The target was the DUF1893 domain-containing protein from Bacteroidales.

Target sequence: MDKLTIVTASGETITANEMGIKALRRIYKERREVLRGATVTDIIIGKGAACFLICGGIKHLNVDVISRAGLDMLQKAGIPVCPKQIVPMIINRKNDGQCPIENLLRETFDAEEGIKKISAFFNDEYSV

Starting minibinder sequence: QDELIKEIIKENQDKFIEFFEKLSEYPRGSKEREKLIKEYAKKVGVSEEIFKEALKELREEYA

Predicted complex (target, then binder):
């Protein structure tokens, strides 16, 4: 099963299985236009991924698990979200604390500001 | 060795978060970013080389 599925506004289906938000970061950087008006399906969405989805201009999100912070950001941006489960925070893979991207963005409520902090975290560049 | 890097990250989570918040204020590759690396390596109590290894581990783990 693919982790990330993007059905573009034109009906093209893009799939990816990279771990974490790696696939979404790559698609945003290399093919940002495919997000505009897209229906996105993913397994886990936190605040970091929400920033990319908002700035990418998606139409709709289907997700198994979403953090409260991620959901709040998407809803404020007017993006419909169909979660199976809402959790207080995304926990890291070691199950010993909050995901560092969730923590980094804890006081960030603007998606463009979030992308700047994520760019610094990964030592990369993501346009806004 | 990798275990030591992971322990440094675990014990200094707040300092790493603060570091990334400040880092985001400056362009990639800037002198200001280099100064921040030196400053936070000192705050964490490790060499710059160890601090950079911790950054690499963080980035790889949460990529």
């Amino acid at each position: 099963m693919d982790k990330l599925t993007i059905v573009t506004a034109s009906g093209e289906t893009i799939t990816a299985n990279e771990m974490g938000i790696k696939a979404l970061r790559r698609i945003y950087k290399e093919r940002r236009e495919v997000l505009r008006g897209a229906t996105v399906t993913d397994i886990i969405i936190g605040k970091g991924a929400a920033c990319f989805l908002i700035c990418g201009g998606i139409k709709h999100l289907n997700v198994d698990v979403i953090s409260r912070a991620g959901l709040d950001m998407l809803q404020k941006a007017g993006i419909p979200v169909c979660p199976k489960q809402i959790v207080p925070m995304i926990i890291n893979r070691k199950n010993d604390g909050q995901c560092p991207i969730e923590n980094l963005l804890r006081e960030t409520f603007d998606a463009e500001e979030g992308i700047k902090k994520i760019s610094a975290f990964f030592n990369d560049e993501y346009s806004v | 060795q990798d275990e030591l890097i992971k322990e440094i990250i675990k014990e200094n989570q707040d300092k790493f978060i603060e570091f990334f918040e400040k880092l985001s204020e400056y362009p990639r590759g800037s002198k200001e970013r280099e100064k921040l690396i030196k400053e936070y390596a000192k705050k964490v109590g490790v060499s710059e080389e160890i601090f950079k290894e911790a950054l690499k581990e963080l980035r790889e783990e949460y990529a």

Every structure and every effect on binding described here was computed rather than measured.

## Variant 1: positions 24 and 28

Changing the binder from S to N at position 24 and R to F at position 28 was predicted to be strongly deleterious. Originally, S24 lay against target K117, while the loop residue R28 touched target N123 and D124 and hydrogen-bonded to the N123 backbone. The variant could not be placed reliably on the target, and neither change could be blamed individually. The starting sequence remained the working design.

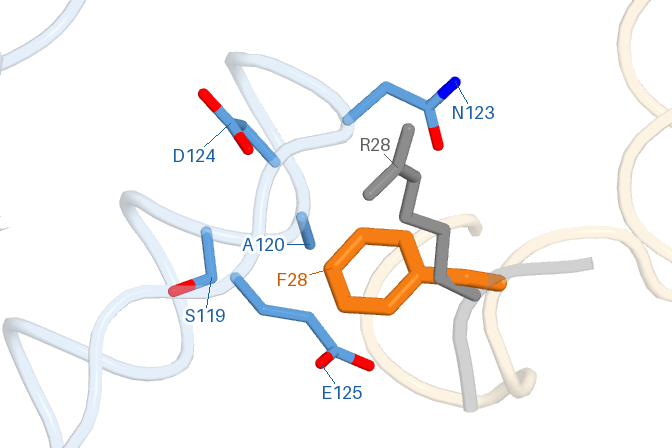
R to F at position 28, with the old side chain in gray, the new one in orange, and target residues including N123, D124 and E125 in blue. The close-ups each come from a single predicted structure, whose polar contacts are dashed; the text follows the consensus of the predictions, so the two can differ.

## Variant 2: positions 33, 62 and 63

Computed binding fell sharply with R to M at position 33, Y to G at position 62 and A to W at position 63. Binder R33 had rested on target A120, Y62 on target N92, P100 and F121, and the A63 backbone had hydrogen-bonded to target K22 and R25. No dependable model of the new complex emerged. Glycine may have loosened the helix end, or tryptophan may have been too bulky, and the variant was dropped.

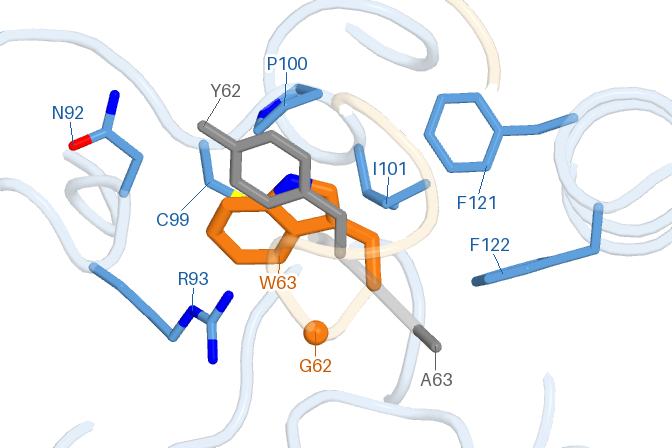
A to W at position 63 and Y to G at position 62, near target N92, P100 and F121.

## Variant 3: position 24

On its own, S to H at position 24 was predicted to be deleterious. Serine had fitted against target K117, whereas histidine left the binder's placement uncertain. Together with the earlier asparagine variant, this suggested limited room for a larger side chain. S24 stayed.

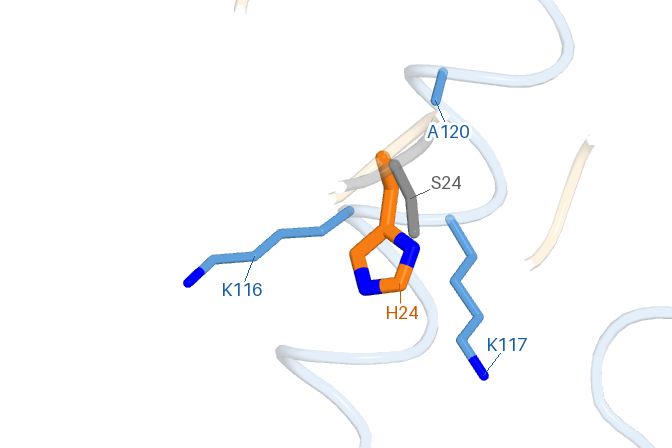
S to H at position 24, beside target K116, K117 and A120.

## Variant 4: positions 13 and 28

Pairing Q to M at position 13 with R to L at position 28 raised computed binding greatly. Binder Q13 had had no lasting partner, and M13 just grazed target P100. L28 gave up arginine's hydrogen bond to the target backbone and lay against target N123 and E125 instead of N123 and D124. A compact nonpolar side chain may have fitted this loop better, although the share of each change was unknown. This variant became the working design.

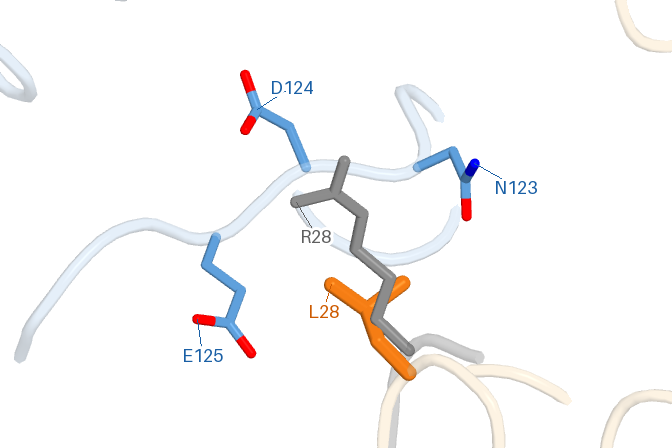
R to L at position 28, beside target N123, D124 and E125.

## Variant 5: position 20

With F to V at position 20, computed binding went down. Binder F20, in the first helix, had lain against the hydrophobic target residues L104 and F121. Valine reached both and also target A120, but binder L23 lost its own contact with A120. The smaller side chain probably filled the space less well in this setting, and F20 was retained.

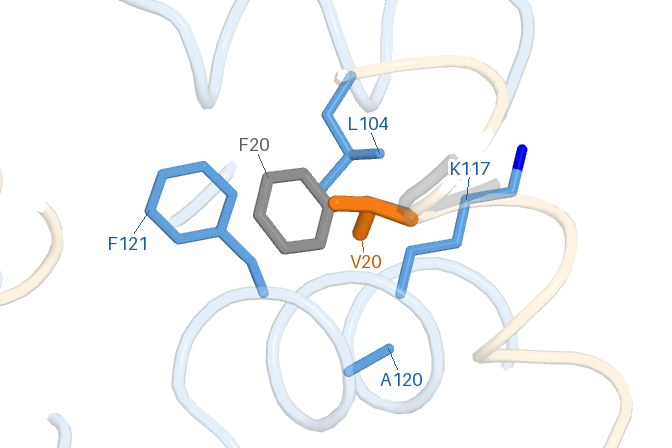
F to V at position 20, among target L104, K117, A120 and F121.

## Variant 6: position 21

The charge reversal E to R at position 21 was predicted to be deleterious. Binder E21 had formed a salt bridge with target R106. Arginine hydrogen-bonded to the backbone of target N103 and L104, but brought a positive charge close to R106, and binder I17 lost touch with L104. Trading attraction for repulsion likely outweighed the new bonds. The working design kept E21.

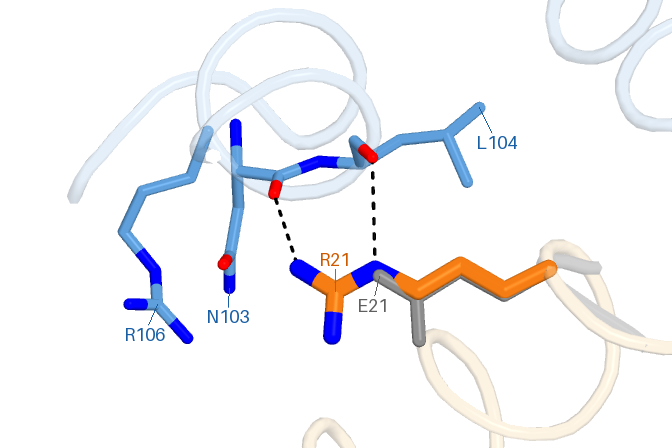
E to R at position 21, near target N103, L104 and R106.

## Variant 7: position 33

Computed binding went up with R to Q at position 33. Binder R33, in the second helix, had only brushed target A120 and N123, and glutamine made no persistent contact. Meanwhile binder L28 gained contact with target D124, and binder R59 lost contact with target N123. The benefit may therefore have been indirect, with removal of a long, charged side chain letting the nearby loop settle. Q33 was carried forward.

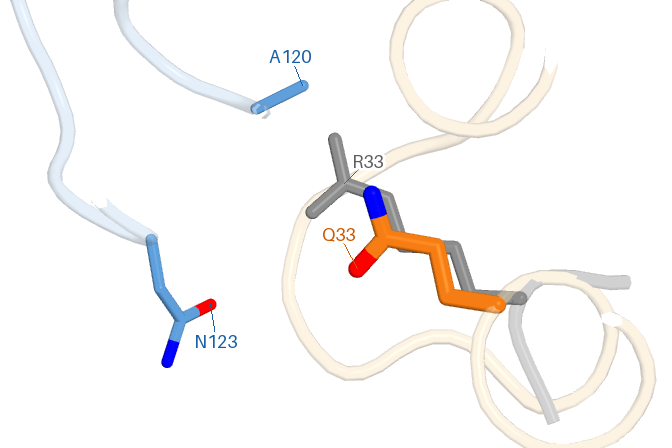
R to Q at position 33, near target A120 and N123.

## Variant 8: position 20

Repeated with Q33 present, F to V at position 20 was predicted to be deleterious. Valine again touched target L104, A120 and F121, while binder L23 lost A120. Farther away, binder E61 gained a salt bridge to target K94, but binder K10 brought a like charge near that lysine and Y62 left target N92. The change seemed to shift the wider interface, and it was not kept.

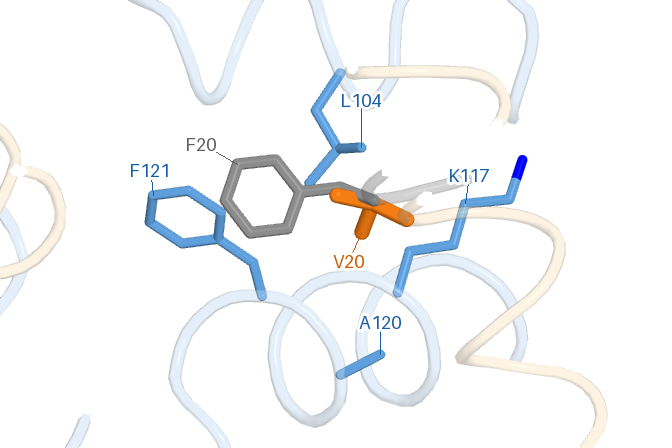
F to V at position 20, with target L104, K117, A120 and F121.

## Variant 9: positions 21 and 59

Together, E to S at position 21 and R to M at position 59 lowered computed binding steeply. Binder E21 had paired with target R106. R59, in the third helix, had hydrogen-bonded to the backbone of target A120 and F121 while lying against F121 and F122. Serine lacks the charge and methionine the hydrogen-bond donors for these roles, so either loss could have mattered, but no reliable complex was available to show it. Both changes were discarded.

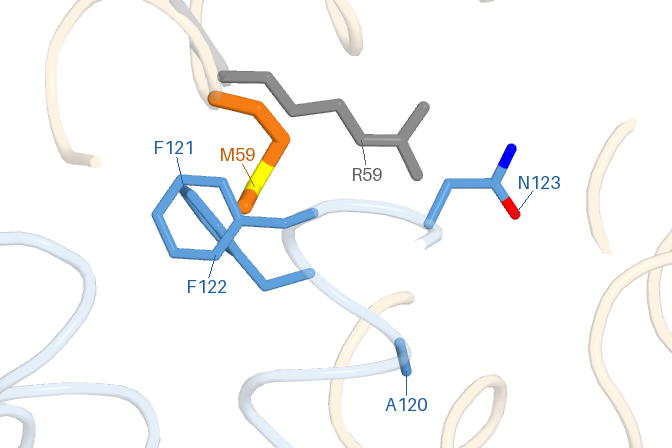
R to M at position 59, overlaid on the earlier design's pose, near target A120, F121, F122 and N123.

## Variant 10: position 25

The change E to K at position 25 was predicted to be neutral. Neither residue at this first-helix site engaged the target consistently, which probably explained why charge mattered less here than at position 21. The working design was unchanged.

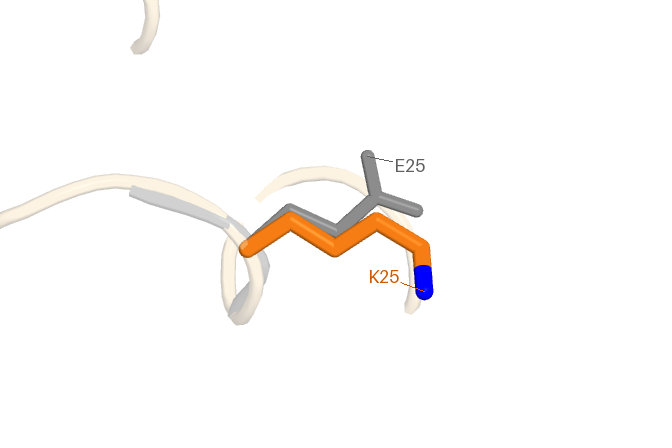
E to K at position 25, with no target residue close enough to draw.

## Variant 11: position 49

Computed binding stayed about level with E to K at position 49. This third-helix site had no stable target partner before or after, so its charge apparently counted for little. E49 was retained.

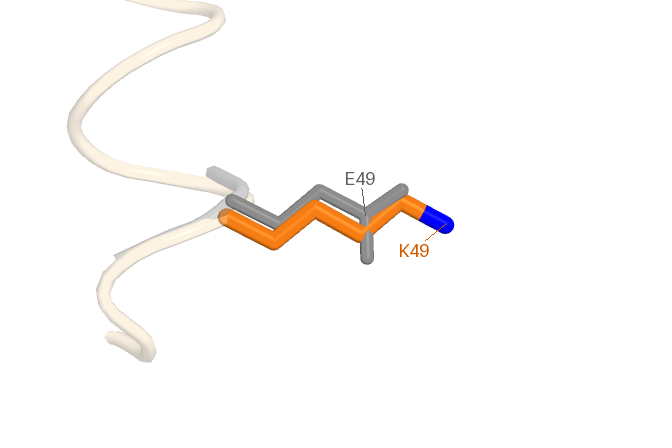
E to K at position 49, with no target residue in drawing range.

## Variant 12: position 4

Changing L to Y at position 4 was neutral in the prediction. Near the start of the first helix, neither leucine nor the larger aromatic ring found a lasting hold on the target. The change was not adopted.

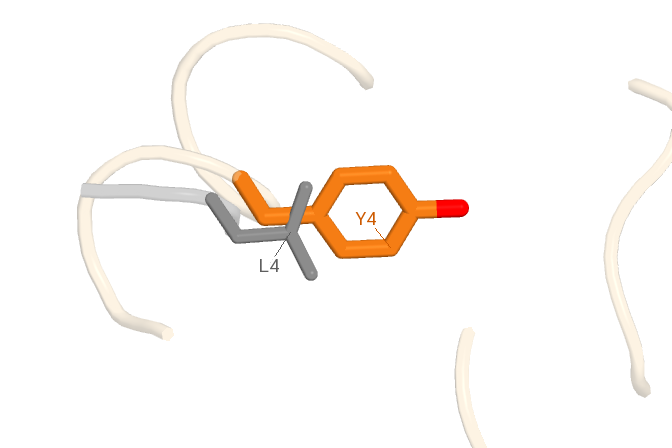
L to Y at position 4, with no target residue near enough to show.

## Variant 13: positions 23, 29 and 35

The combination of L to M at position 23, G to N at position 29 and K to E at position 35 was predicted to be beneficial. Binder M23 touched target A120 more lightly than leucine had, and binder F20 now reached A120. In the binder's loop, N29 made a faint new contact with target N123, while position 35 remained unengaged. These small shifts did not clearly explain the gain or single out its source. All three changes entered the working design.

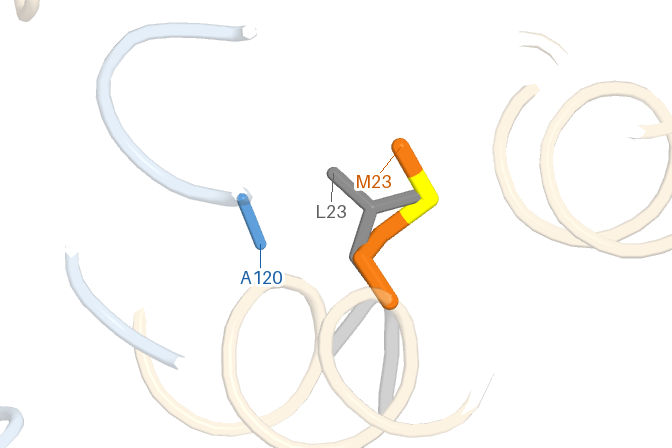
L to M at position 23, beside target A120.

## Variant 14: positions 33 and 59

A large drop in computed binding followed Q to W at position 33 and R to T at position 59. Binder Q33 had been free of regular contacts, whereas R59 had engaged target A120, F121 and F122. The new binding arrangement was uncertain. Threonine was probably too short to replace arginine's hydrogen bonds to the target backbone, though tryptophan could also have interfered. Neither was kept.

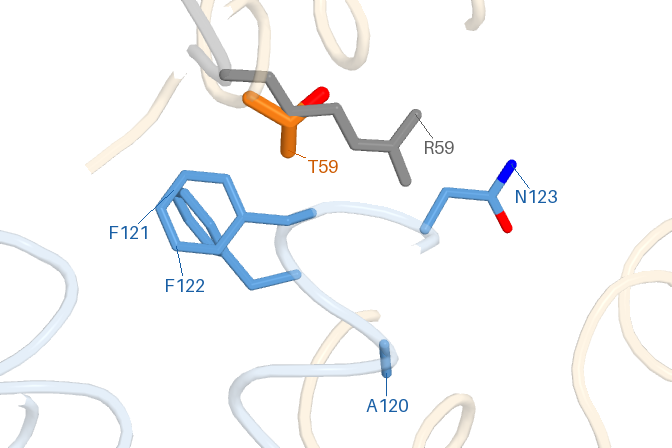
R to T at position 59, overlaid on the earlier design's pose, near target A120, F121, F122 and N123.

## Variant 15: position 20

In the design carrying M23, N29 and E35, F to V at position 20 raised computed binding. Valine kept phenylalanine's target partners, L104, A120 and F121, and the differences appeared in the binder's third helix. There L58 gained contact with target P100, E61 touched target K94, and E60 took over from E61 in hydrogen-bonding to target R93. Binder R59 lost its bond to target A120, and Y62 left target F121.

The same change had twice been predicted to be deleterious, so its effect depended on the surrounding sequence. Possibly M23, about a helical turn away, let the binder settle differently around valine. V20 joined the working design.

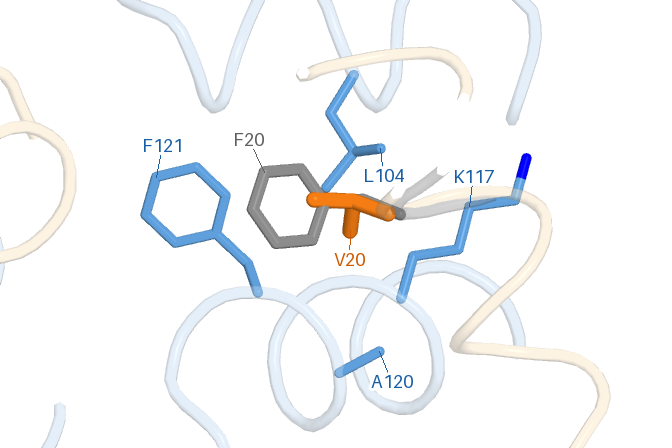
F to V at position 20, near target L104, K117, A120 and F121.

## Variant 16: positions 28 and 58

Combining L to I at position 28 with L to F at position 58 was predicted to be strongly deleterious. Binder I28 kept target N123, D124 and E125 and added S119, while F58 still met target P100 and F121. However, binder I17 and V20 both lost target L104, and V20 also lost target A120. Altered branching or added bulk may have levered the first helix away from this hydrophobic patch. Both leucines stayed.

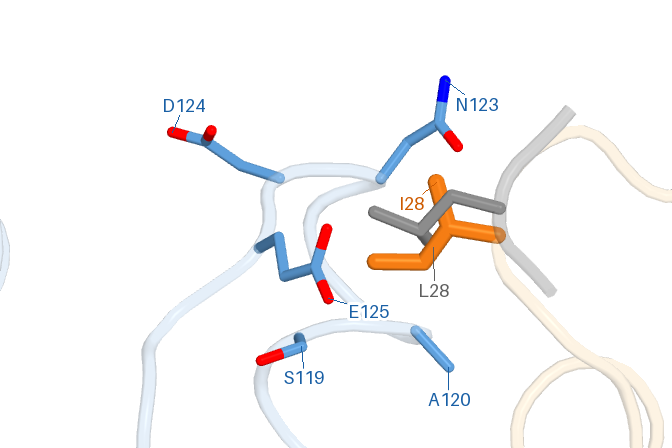
L to I at position 28, near target S119, N123, D124 and E125.

## Variant 17: positions 20, 28 and 62

Computed binding went far down with V to R at position 20, L to K at position 28 and Y to W at position 62. Binder V20 had faced target L104, A120 and F121, L28 the target's N123 loop, and Y62 target N92, K94 and P100. No trustworthy placement was found for the variant, which was set aside. Putting a charge into the nonpolar site at position 20 was one plausible cause, although it was not isolated.

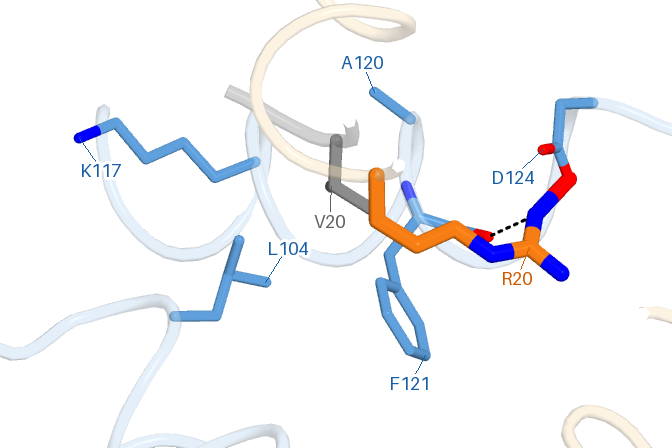
V to R at position 20, near target L104, A120 and F121.

## Variant 18: positions 28, 29 and 61

The changes L to V at position 28, N to S at position 29 and E to L at position 61 were predicted to be highly deleterious. Binder V28 only skimmed the target loop that leucine had lain against. S29 lost the hydrogen bond that N29 by then made to target N123, and L61 lost the salt bridge to target K94, though its backbone bonded to target R93. Binder L58 also left target P100. Shorter loop residues and the missing charge could each have contributed, and the working design stood.

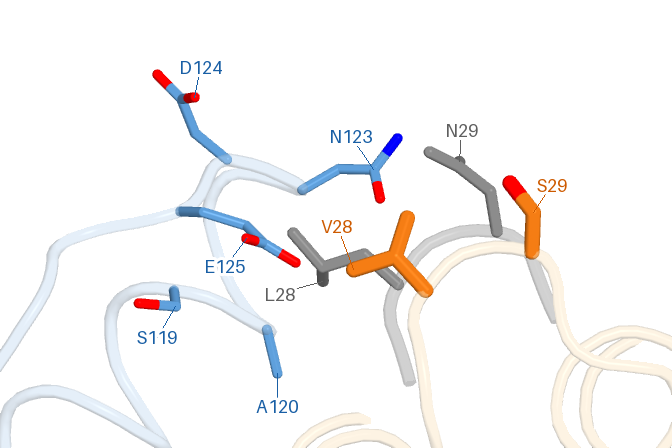
L to V at position 28 and N to S at position 29, near target N123, D124 and E125.

## Variant 19: position 62

With Y to A at position 62, computed binding was essentially unchanged. Tyrosine had touched target N92, K94 and P100, with a backbone hydrogen bond to R93, while alanine rested on target F121. Binder A63 lost contacts, but E61 picked up target R93 and P100, and binder K6 reached K94. Other residues thus appeared to compensate for the missing ring. Y62 was retained.

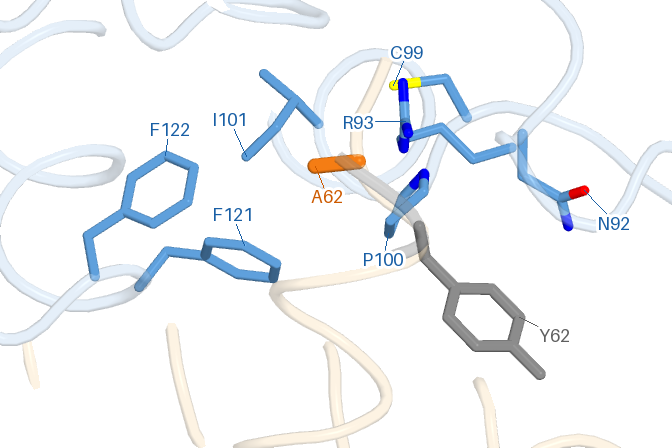
Y to A at position 62, near target N92, R93, P100 and F121.

## What the predictions favored

The best design overall was variant 15, with computed binding far above that of the start. It carried M13, V20, M23, L28, N29, Q33 and E35.

Final sequence: QDELIKEIIKENMDKFIEFVEKMSEYPLNSKEQEELIKEYAKKVGVSEEIFKEALKELREEYA

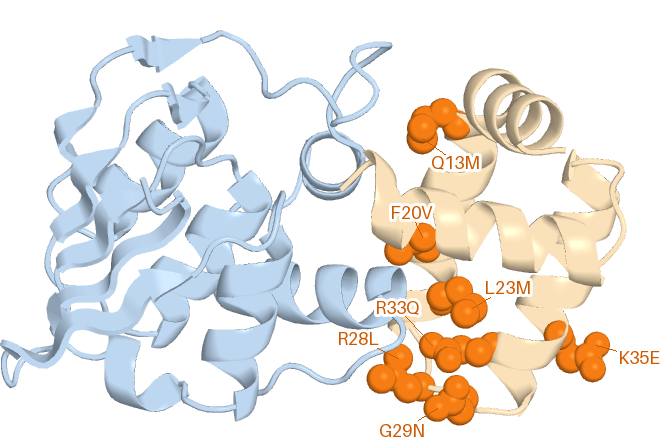
The whole final complex, with the target in pale blue, the binder in pale orange, and side chains that differ from the start as orange spheres.

The predictions favored nonpolar binder residues, I17, V20 and L58, over the target patch formed by P100, L104, A120 and F121. The best size at position 20 depended on context, with valine preferred only once positions 23, 29 and 35 had changed. Beside this core, the models favored a small residue at position 24 against target K117 and an acidic one at position 21 facing target R106.

At the target loop from N123 to E125, the best design used leucine at position 28 and a hydrogen-bonding asparagine at 29, with glutamine preferred to arginine at 33. Its R59 bonded to the target F121 backbone, while its E57 and E61 paired with target K94 and its E60 with target K22. These preferences were less certain at positions 28, 29, 58, 59 and 61, which were never changed alone, and untested at 17, 57 and 60. Binder positions 4, 25 and 49 tolerated the changes tried, and position 62 did not need its ring in the final design.

The predictions argued against a positive charge at position 21 or a larger side chain at 24. More tentatively, they argued against burying a charge at position 20, replacing R59, or reshaping L28 and L58 in ways that pulled the first helix off target L104.